Substitutions in a minibinder against a Nocardia dehydratase

The target is a dehydratase from Nocardia: MAPENPDAGPLVVDGLEGLRGAAGAVLGPTNWVLIDQQRIDGFAEVTGDHQWIHVDVERAKSSPFGSTIAHGYLTLALCNLFLPQLIDVRNVSMGVNYGADRVRFPAPVAAGSRVRGSGEILACTDVPGGVQATIRVTVEIEGSAKPACVVDKLSRWIE

The starting minibinder is: SAAEAAALRRAQSITYLERLIKYVEANPEEFSKDPDASTQYMLWFYDYIIDDDYDDDDDGDAGDDDFEVLFGMDLEEFLEFLREALEEARQ

The two are predicted to dock like this:
Amino acid sequence: MAPENPDAGPLVVDGLEGLRGAAGAVLGPTNWVLIDQQRIDGFAEVTGDHQWIHVDVERAKSSPFGSTIAHGYLTLALCNLFLPQLIDVRNVSMGVNYGADRVRFPAPVAAGSRVRGSGEILACTDVPGGVQATIRVTVEIEGSAKPACVVDKLSRWIE
Amino acid sequence: SAAEAAALRRAQSITYLERLIKYVEANPEEFSKDPDASTQYMLWFYDYIIDDDYDDDDDGDAGDDDFEVLFGMDLEEFLEFLREALEEARQ
Repeated sequence: MAPENPDAGPLVVDGLEGLRGAAGAVLGPTNWVLIDQQRIDGFAEVTGDHQWIHVDVERAKSSPFGSTIAHGYLTLALCNLFLPQLIDVRNVSMGVNYGADRVRFPAPVAAGSRVRGSGEILACTDVPGGVQATIRVTVEIEGSAKPACVVDKLSRWIE
Repeated sequence: SAAEAAALRRAQSITYLERLIKYVEANPEEFSKDPDASTQYMLWFYDYIIDDDYDDDDDGDAGDDDFEVLFGMDLEEFLEFLREALEEARQ
């Protein structure tokens, strides 16, 4: 299946009233993103997490993973790369990455794998000055039955 | 399809179990020197094989049960557990 399918563009939502009506919407998928060793090394550098399973290519070859793997938090961090490809809320002042609930990392991402985002709007709740959407984002791994990450993102849009 | 996803998951579980067993068999002194670190490392792999409840919104304790199953095993008990899990996955 072609990950570059152009009909996978974001759900366009008109204002907060449109957002309130969007619960239940299925989002994505996005295009694929390559998780190469350079990306993993970069995440290790900026976070300081240099555990051998992420950065020691030769040692990781003999590990049960068969390769280095991405940090779980790297896959979570990609959700903000994916989010504008999943949903586009217009006629609002700003969007806020407010929080995350129930983060799970069900499967490792081997170096050289591709991942993409998909989602579902689970709920929309009024908050002071805006609407909070709980969006379950799934980070899929090409060729895997289990995702790299599942997160209930708490995103707010402010009028 | 659902059948294709289930077949892929089973094949991946078999692959992970085979690799894990081979790793543990090849590295017995790692268990002897630092059993707690080895257990934590192996729990990462166990979750990929057994725990498919990553979307559950209830207050399930699959992680705690998985820890209790693996906690306290010596090397030979752990290998026996993995071999039984592999046999089960191949059925």

All structures and binding changes here are computed, not measured, and reflect how a structure prediction model rates each variant's interface.

What does F45I+Y48H do to the binder's third helix? The starting design, our first template, has no reliable placement on the target, so Phe45 and Tyr48 have no known partners. Computed binding goes down. The new design cannot be placed either, leaving the drop unexplained.

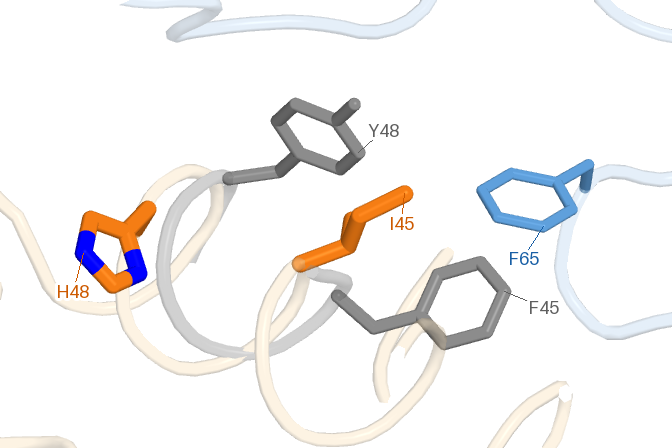
F45I+Y48H near target Phe65, with the old binder laid onto the new pose, old side chains gray, new ones orange and the target blue. The close-ups each come from a single predicted structure, whose polar contacts are dashed; some don't hold up in repeat predictions, and the text doesn't count them.

What about Y48Q+Y54N, which replaces tyrosines in helix 3 and the following loop, neither with assignable contacts? The modelled interaction gets weaker. The pose stays uncertain, and either lost ring could be responsible.

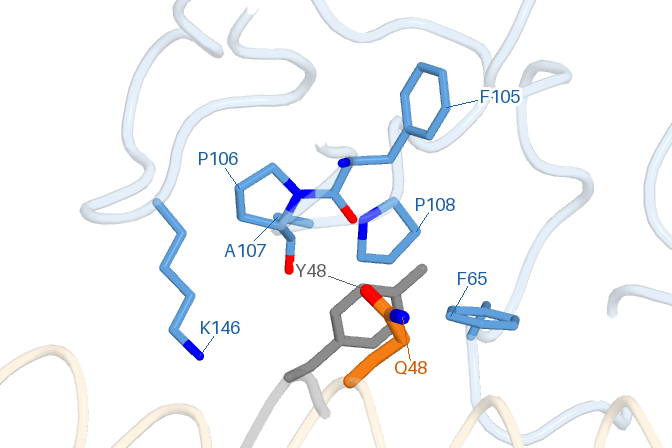
Y48Q beside target Phe65, Phe105 to Pro108, and Lys146.

Does Y54D+D55E, confined to that still unplaced loop, change things? It is predicted to be harmful. The loop trades a ring for extra negative charge, but no dependable pose shows why that matters.

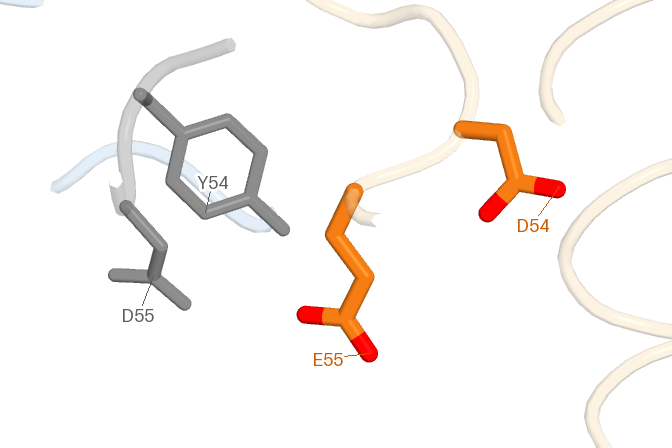
Y54D+D55E, with the old binder laid onto the new pose and no target residue close enough to draw.

How does R19Y fare, replacing a helix 1 arginine whose partners are also unknown? This design is expected to be a weaker binder. Arginine seems preferable here, though no contacts are available to explain it.

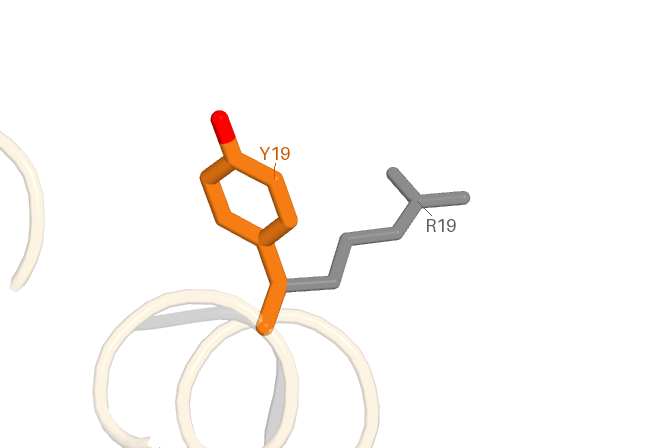
R19Y, with the old binder overlaid on the new pose and no target residue in drawing range.

What happens with Y16F+G60D+L75V, in helix 1, a loop and helix 5 of the unplaced binder? Computed binding goes up, and this design becomes the template. A credible pose appears, with binder Phe16 against target Pro64 and Phe65, while Asp60 and Val75 make no lasting target contact. Shedding a hydroxyl plausibly suits that nonpolar patch, although the three substitutions cannot be separated.

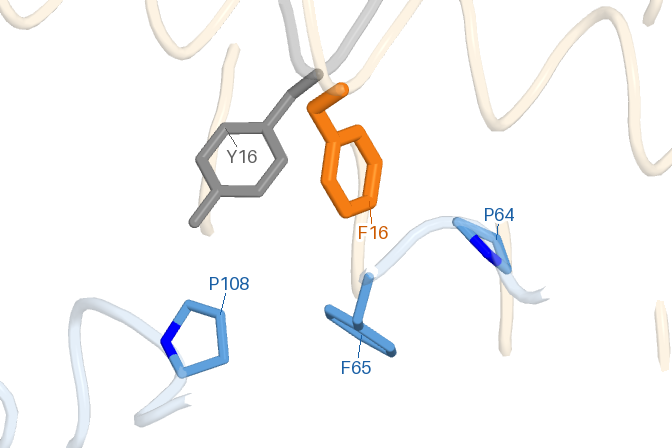
Y16F with target Pro64, Phe65 and Pro108.

What does L8A do, shortening a helix 1 leucine that rests on target Ser144 and Ala145? The modelled interaction gets weaker. Ala8 loses touch with that loop, binder Tyr41 leaves target Pro64, and binder Tyr48 loses a backbone hydrogen bond to Lys146, although binder Trp44 gains contact with Trp52. Leucine's reach probably helps seat the binder.

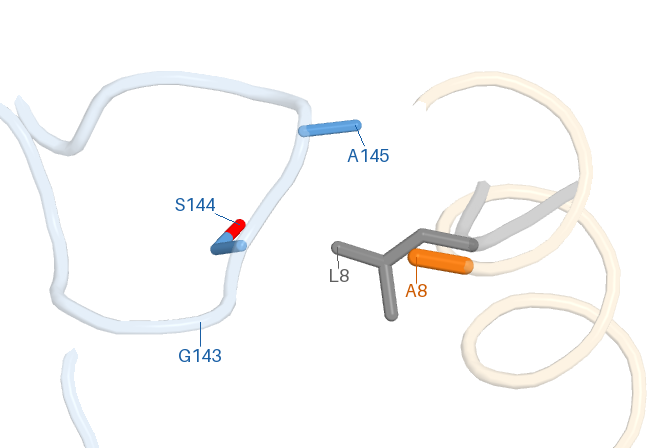
L8A beside target Gly143, Ser144 and Ala145.

And Y48V alone? In the template, Tyr48 lies against target Phe65, Pro106, Ala107 and Pro108. The substitution is predicted to be harmful. Val48 keeps the backbone hydrogen bond to Lys146 but packs only against Pro108, and binder Arg19 and Tyr41 also lose contacts. Valine seems too small to span this surface.

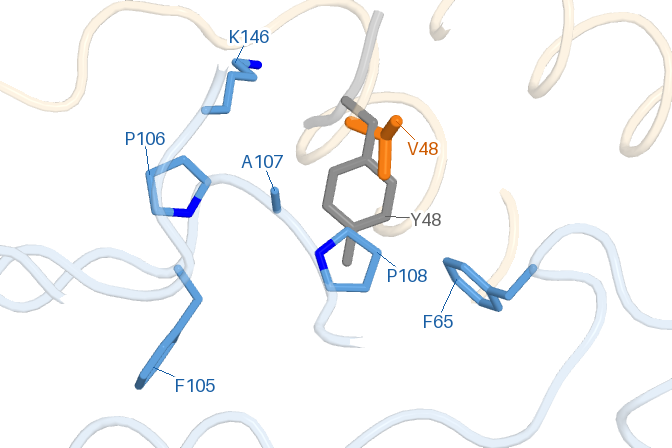
Y48V with target Phe65, Phe105 to Pro108, and Lys146.

What comes of F16V+L20W+Y54F? Phe16 touches target Pro64 and Phe65, and Leu20, a helical turn along, touches Pro64. Tyr54 lies against target Pro106, Lys146, Pro147 and Val150, with a backbone hydrogen bond to Arg104. Computed binding goes down sharply, and the pose becomes unreliable. Lost coverage at 16, crowding at 20 or the missing hydroxyl at 54 could each contribute.

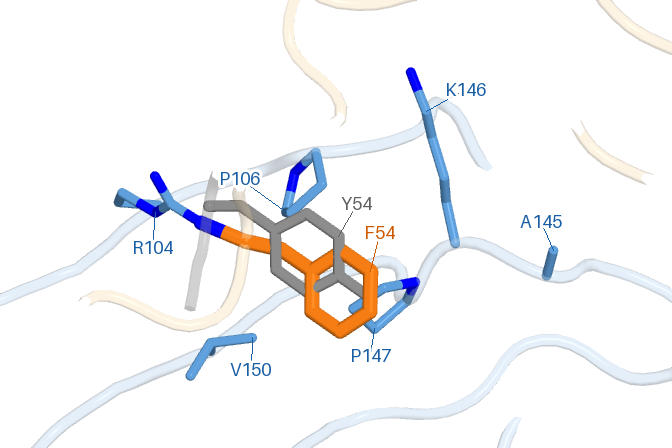
Y54F among target Arg104, Pro106, Ala145 to Pro147, and Val150.

How about R9S+F16A+Y54D, which changes the same two aromatics plus Arg9, a helix 1 residue touching target Ala145? The modelled interaction gets much weaker. No trustworthy placement remains, plausibly because two rings that covered nonpolar target surface disappear together.

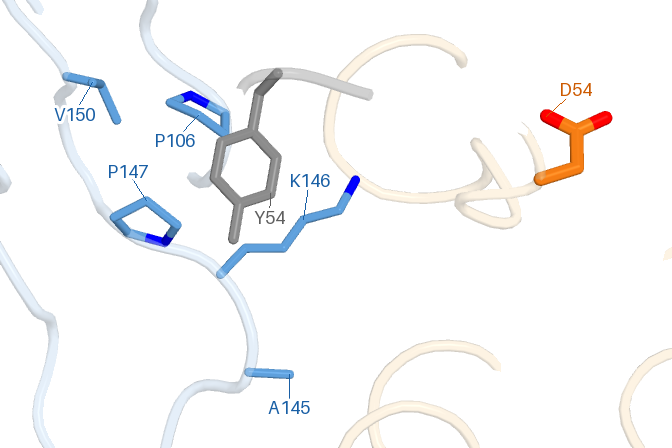
Y54D laid onto the earlier pose, near target Pro106, Ala145 to Pro147, and Val150.

What does L20F+D57P bring? Leu20 sits on target Pro64, while Asp57, in the binder's loop, forms salt bridges with target Arg102 and Arg136. The pair is predicted to be helpful and joins the template. Phe20 stays on Pro64, Pro57 only grazes Arg102, and binder Tyr41 leaves Pro64. An aromatic ring against proline, or a stiffer loop, may outweigh the lost salt bridges.

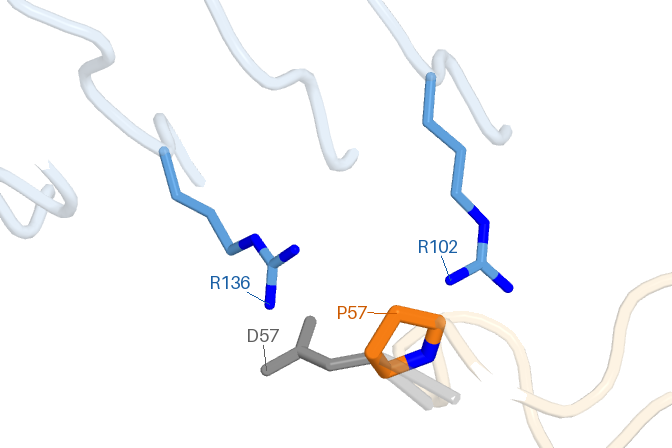
D57P with target Arg102 and Arg136.

Does D55E matter, lengthening a loop aspartate that just brushes target Arg104 and Arg136? Computed binding is about unchanged, so the template stays. Glu55 finds no steady partner and binder Tyr54 slips off Val150, suggesting that neither lost contact counts for much.

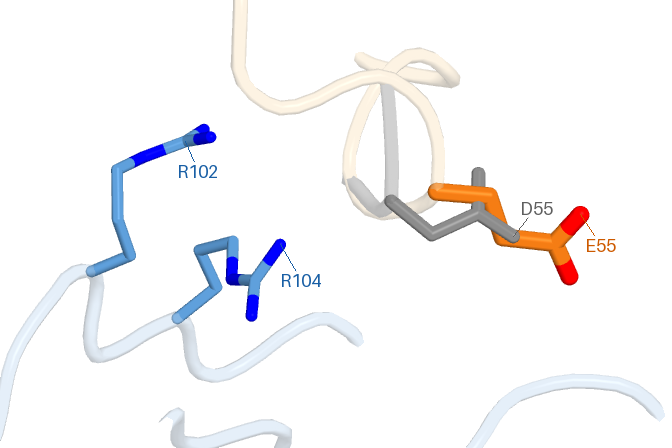
D55E near target Arg102 and Arg104.

What about R9N+D47I? Arg9 touches target Ala145 and lies near the likewise positive Lys146, while Asp47, in helix 3, skims Pro106 and Lys146. The modelled interaction gets stronger, and both substitutions are kept. Asn9 lightly touches Ala145 and Lys146, and Ile47 brushes target Phe105 and Pro106. Relief of charge repulsion, a nonpolar neighbour for those rings, or both may explain the gain.

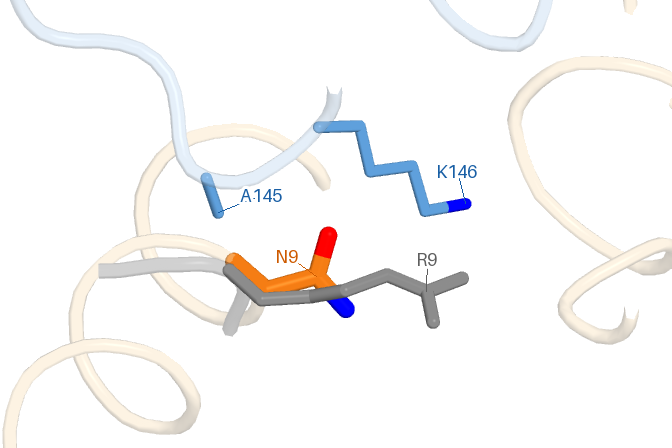
R9N beside target Ala145 and Lys146.

What if Y48D puts a charge where Tyr48 covers target Phe65 and Pro106 to Pro108? The result is expected to be a much weaker binder. Asp48 forms a salt bridge with target Lys146, but the binder shifts: its Trp44 leaves Pro64 and Phe65, while its Ser38 and Tyr41 meet Trp52 and Ile53. As with valine, losing the broad ring appears costly, and the new contacts do not compensate.

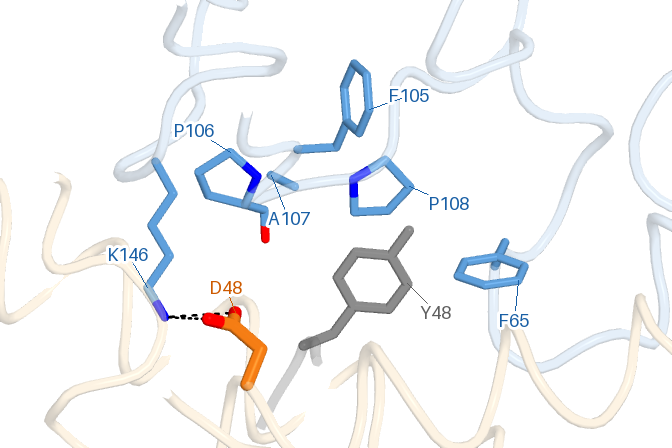
Y48D with target Phe65, Phe105 to Pro108, and Lys146.

How does helix 1 take L8F+F16Y+R19Q? Leu8 touches target Ser144 and Ala145, Phe16 touches Pro64 and Phe65, and Arg19 runs along Pro64 to Gly66, hydrogen bonding to the Phe65 backbone. Computed binding goes down steeply, and the binder can no longer be placed. Every design with Tyr16 has lacked a dependable pose, which casts suspicion on the hydroxyl, but the other substitutions may share the blame.

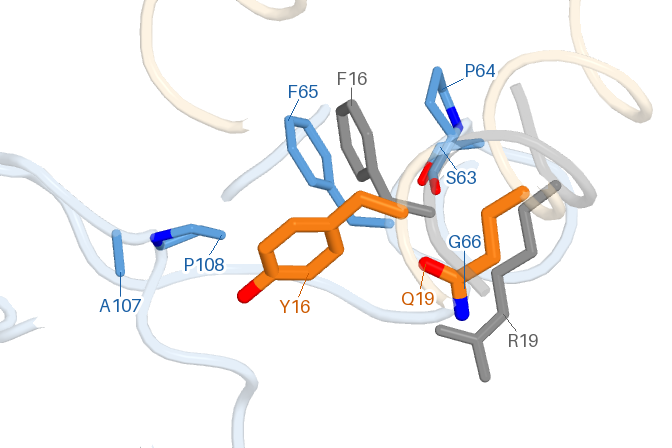
F16Y+R19Q near target Ser63 to Gly66, Ala107 and Pro108.

What does Y23M do, replacing a helix 1 tyrosine that contacts target Trp52, Ser63 and Pro64? This design is expected to be a stronger binder and becomes the template. Met23 touches only Pro64, so the contacts alone do not explain the gain. A slimmer, flexible side chain may simply fit more comfortably.

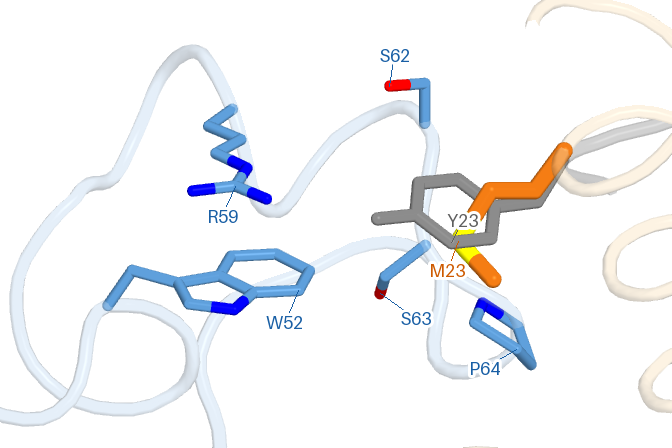
Y23M with target Trp52, Arg59, and Ser62 to Pro64.

Does D58G+D66R+A89L have an effect? These positions, in the binder's loop, helix 4 and helix 5, hold no steady target contact. The set is predicted to be harmless but no help, and is not kept. The new residues also stay off the target, probably explaining the indifference.

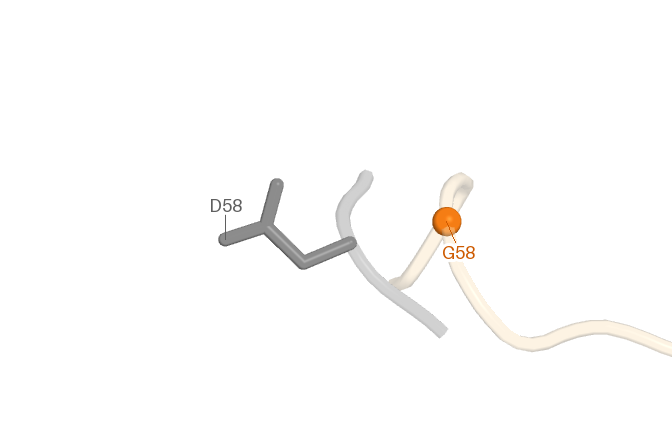
D58G, with no target residue close enough to draw.

And N9E+R19E, where Asn9 now rests on target Ala145 and Arg19 still hydrogen bonds to the Phe65 backbone? The modelled interaction gets far weaker, with no reliable pose. Glutamate's side chain cannot donate that hydrogen bond, a plausible cause, though Glu9 may contribute too.

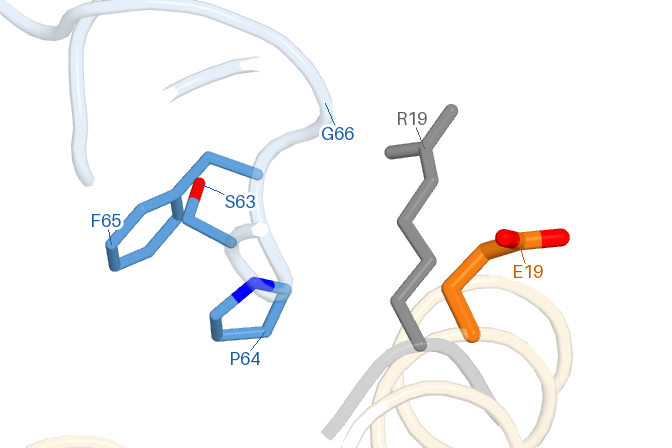
R19E beside target Ser63 to Gly66.

The best design carries R9N+Y16F+L20F+Y23M+D47I+D57P+G60D+L75V. It has a confidently modelled interface and is predicted to bind far more strongly than the start: SAAEAAALNRAQSITFLERFIKMVEANPEEFSKDPDASTQYMLWFYIYIIDDDYDDPDDDDAGDDDFEVLFGMDVEEFLEFLREALEEARQ

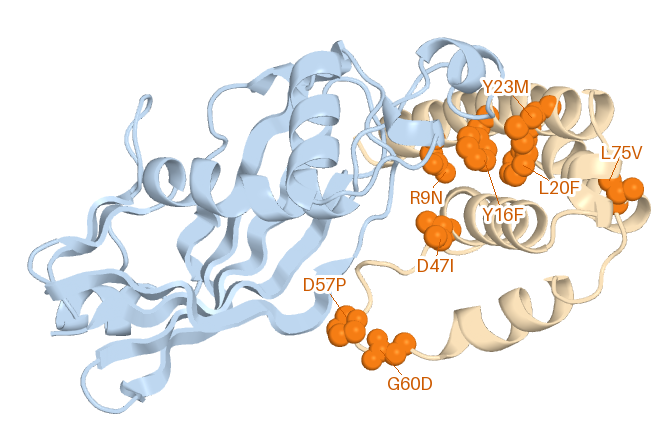
The final complex, with the target pale blue, the binder pale orange and side chains that differ from the start as orange spheres.

The predictions favor nonpolar cover for target Pro64 and Phe65, supplied by binder Phe16, Phe20, Met23 and Trp44, the last also reaching Trp52 and Ile53. They favor a broad aromatic at binder position 48, bridging Phe65 and Pro106 to Pro108, and arginine at 19, which both packs and donates a hydrogen bond. Leucine at 8 and a neutral residue such as asparagine at 9 appear to suit the target loop around Ala145.

Binder Tyr54 covers target Pro106, Pro147 and Val150, though it is never changed alone. Polar contacts, untested by substitution, complete the modelled interface: binder Gln12 with the Gly143 and Ala145 backbone, Glu30 with Arg59, and Gln40 with Gln51.

The predictions argue against shrinking binder positions 8 or 48, putting an acid at 48, or using tyrosine at 19 or 23. Less certainly, since these come from combined substitutions, they disfavor tyrosine or small residues at 16, glutamine or glutamate at 19, and replacing Tyr54.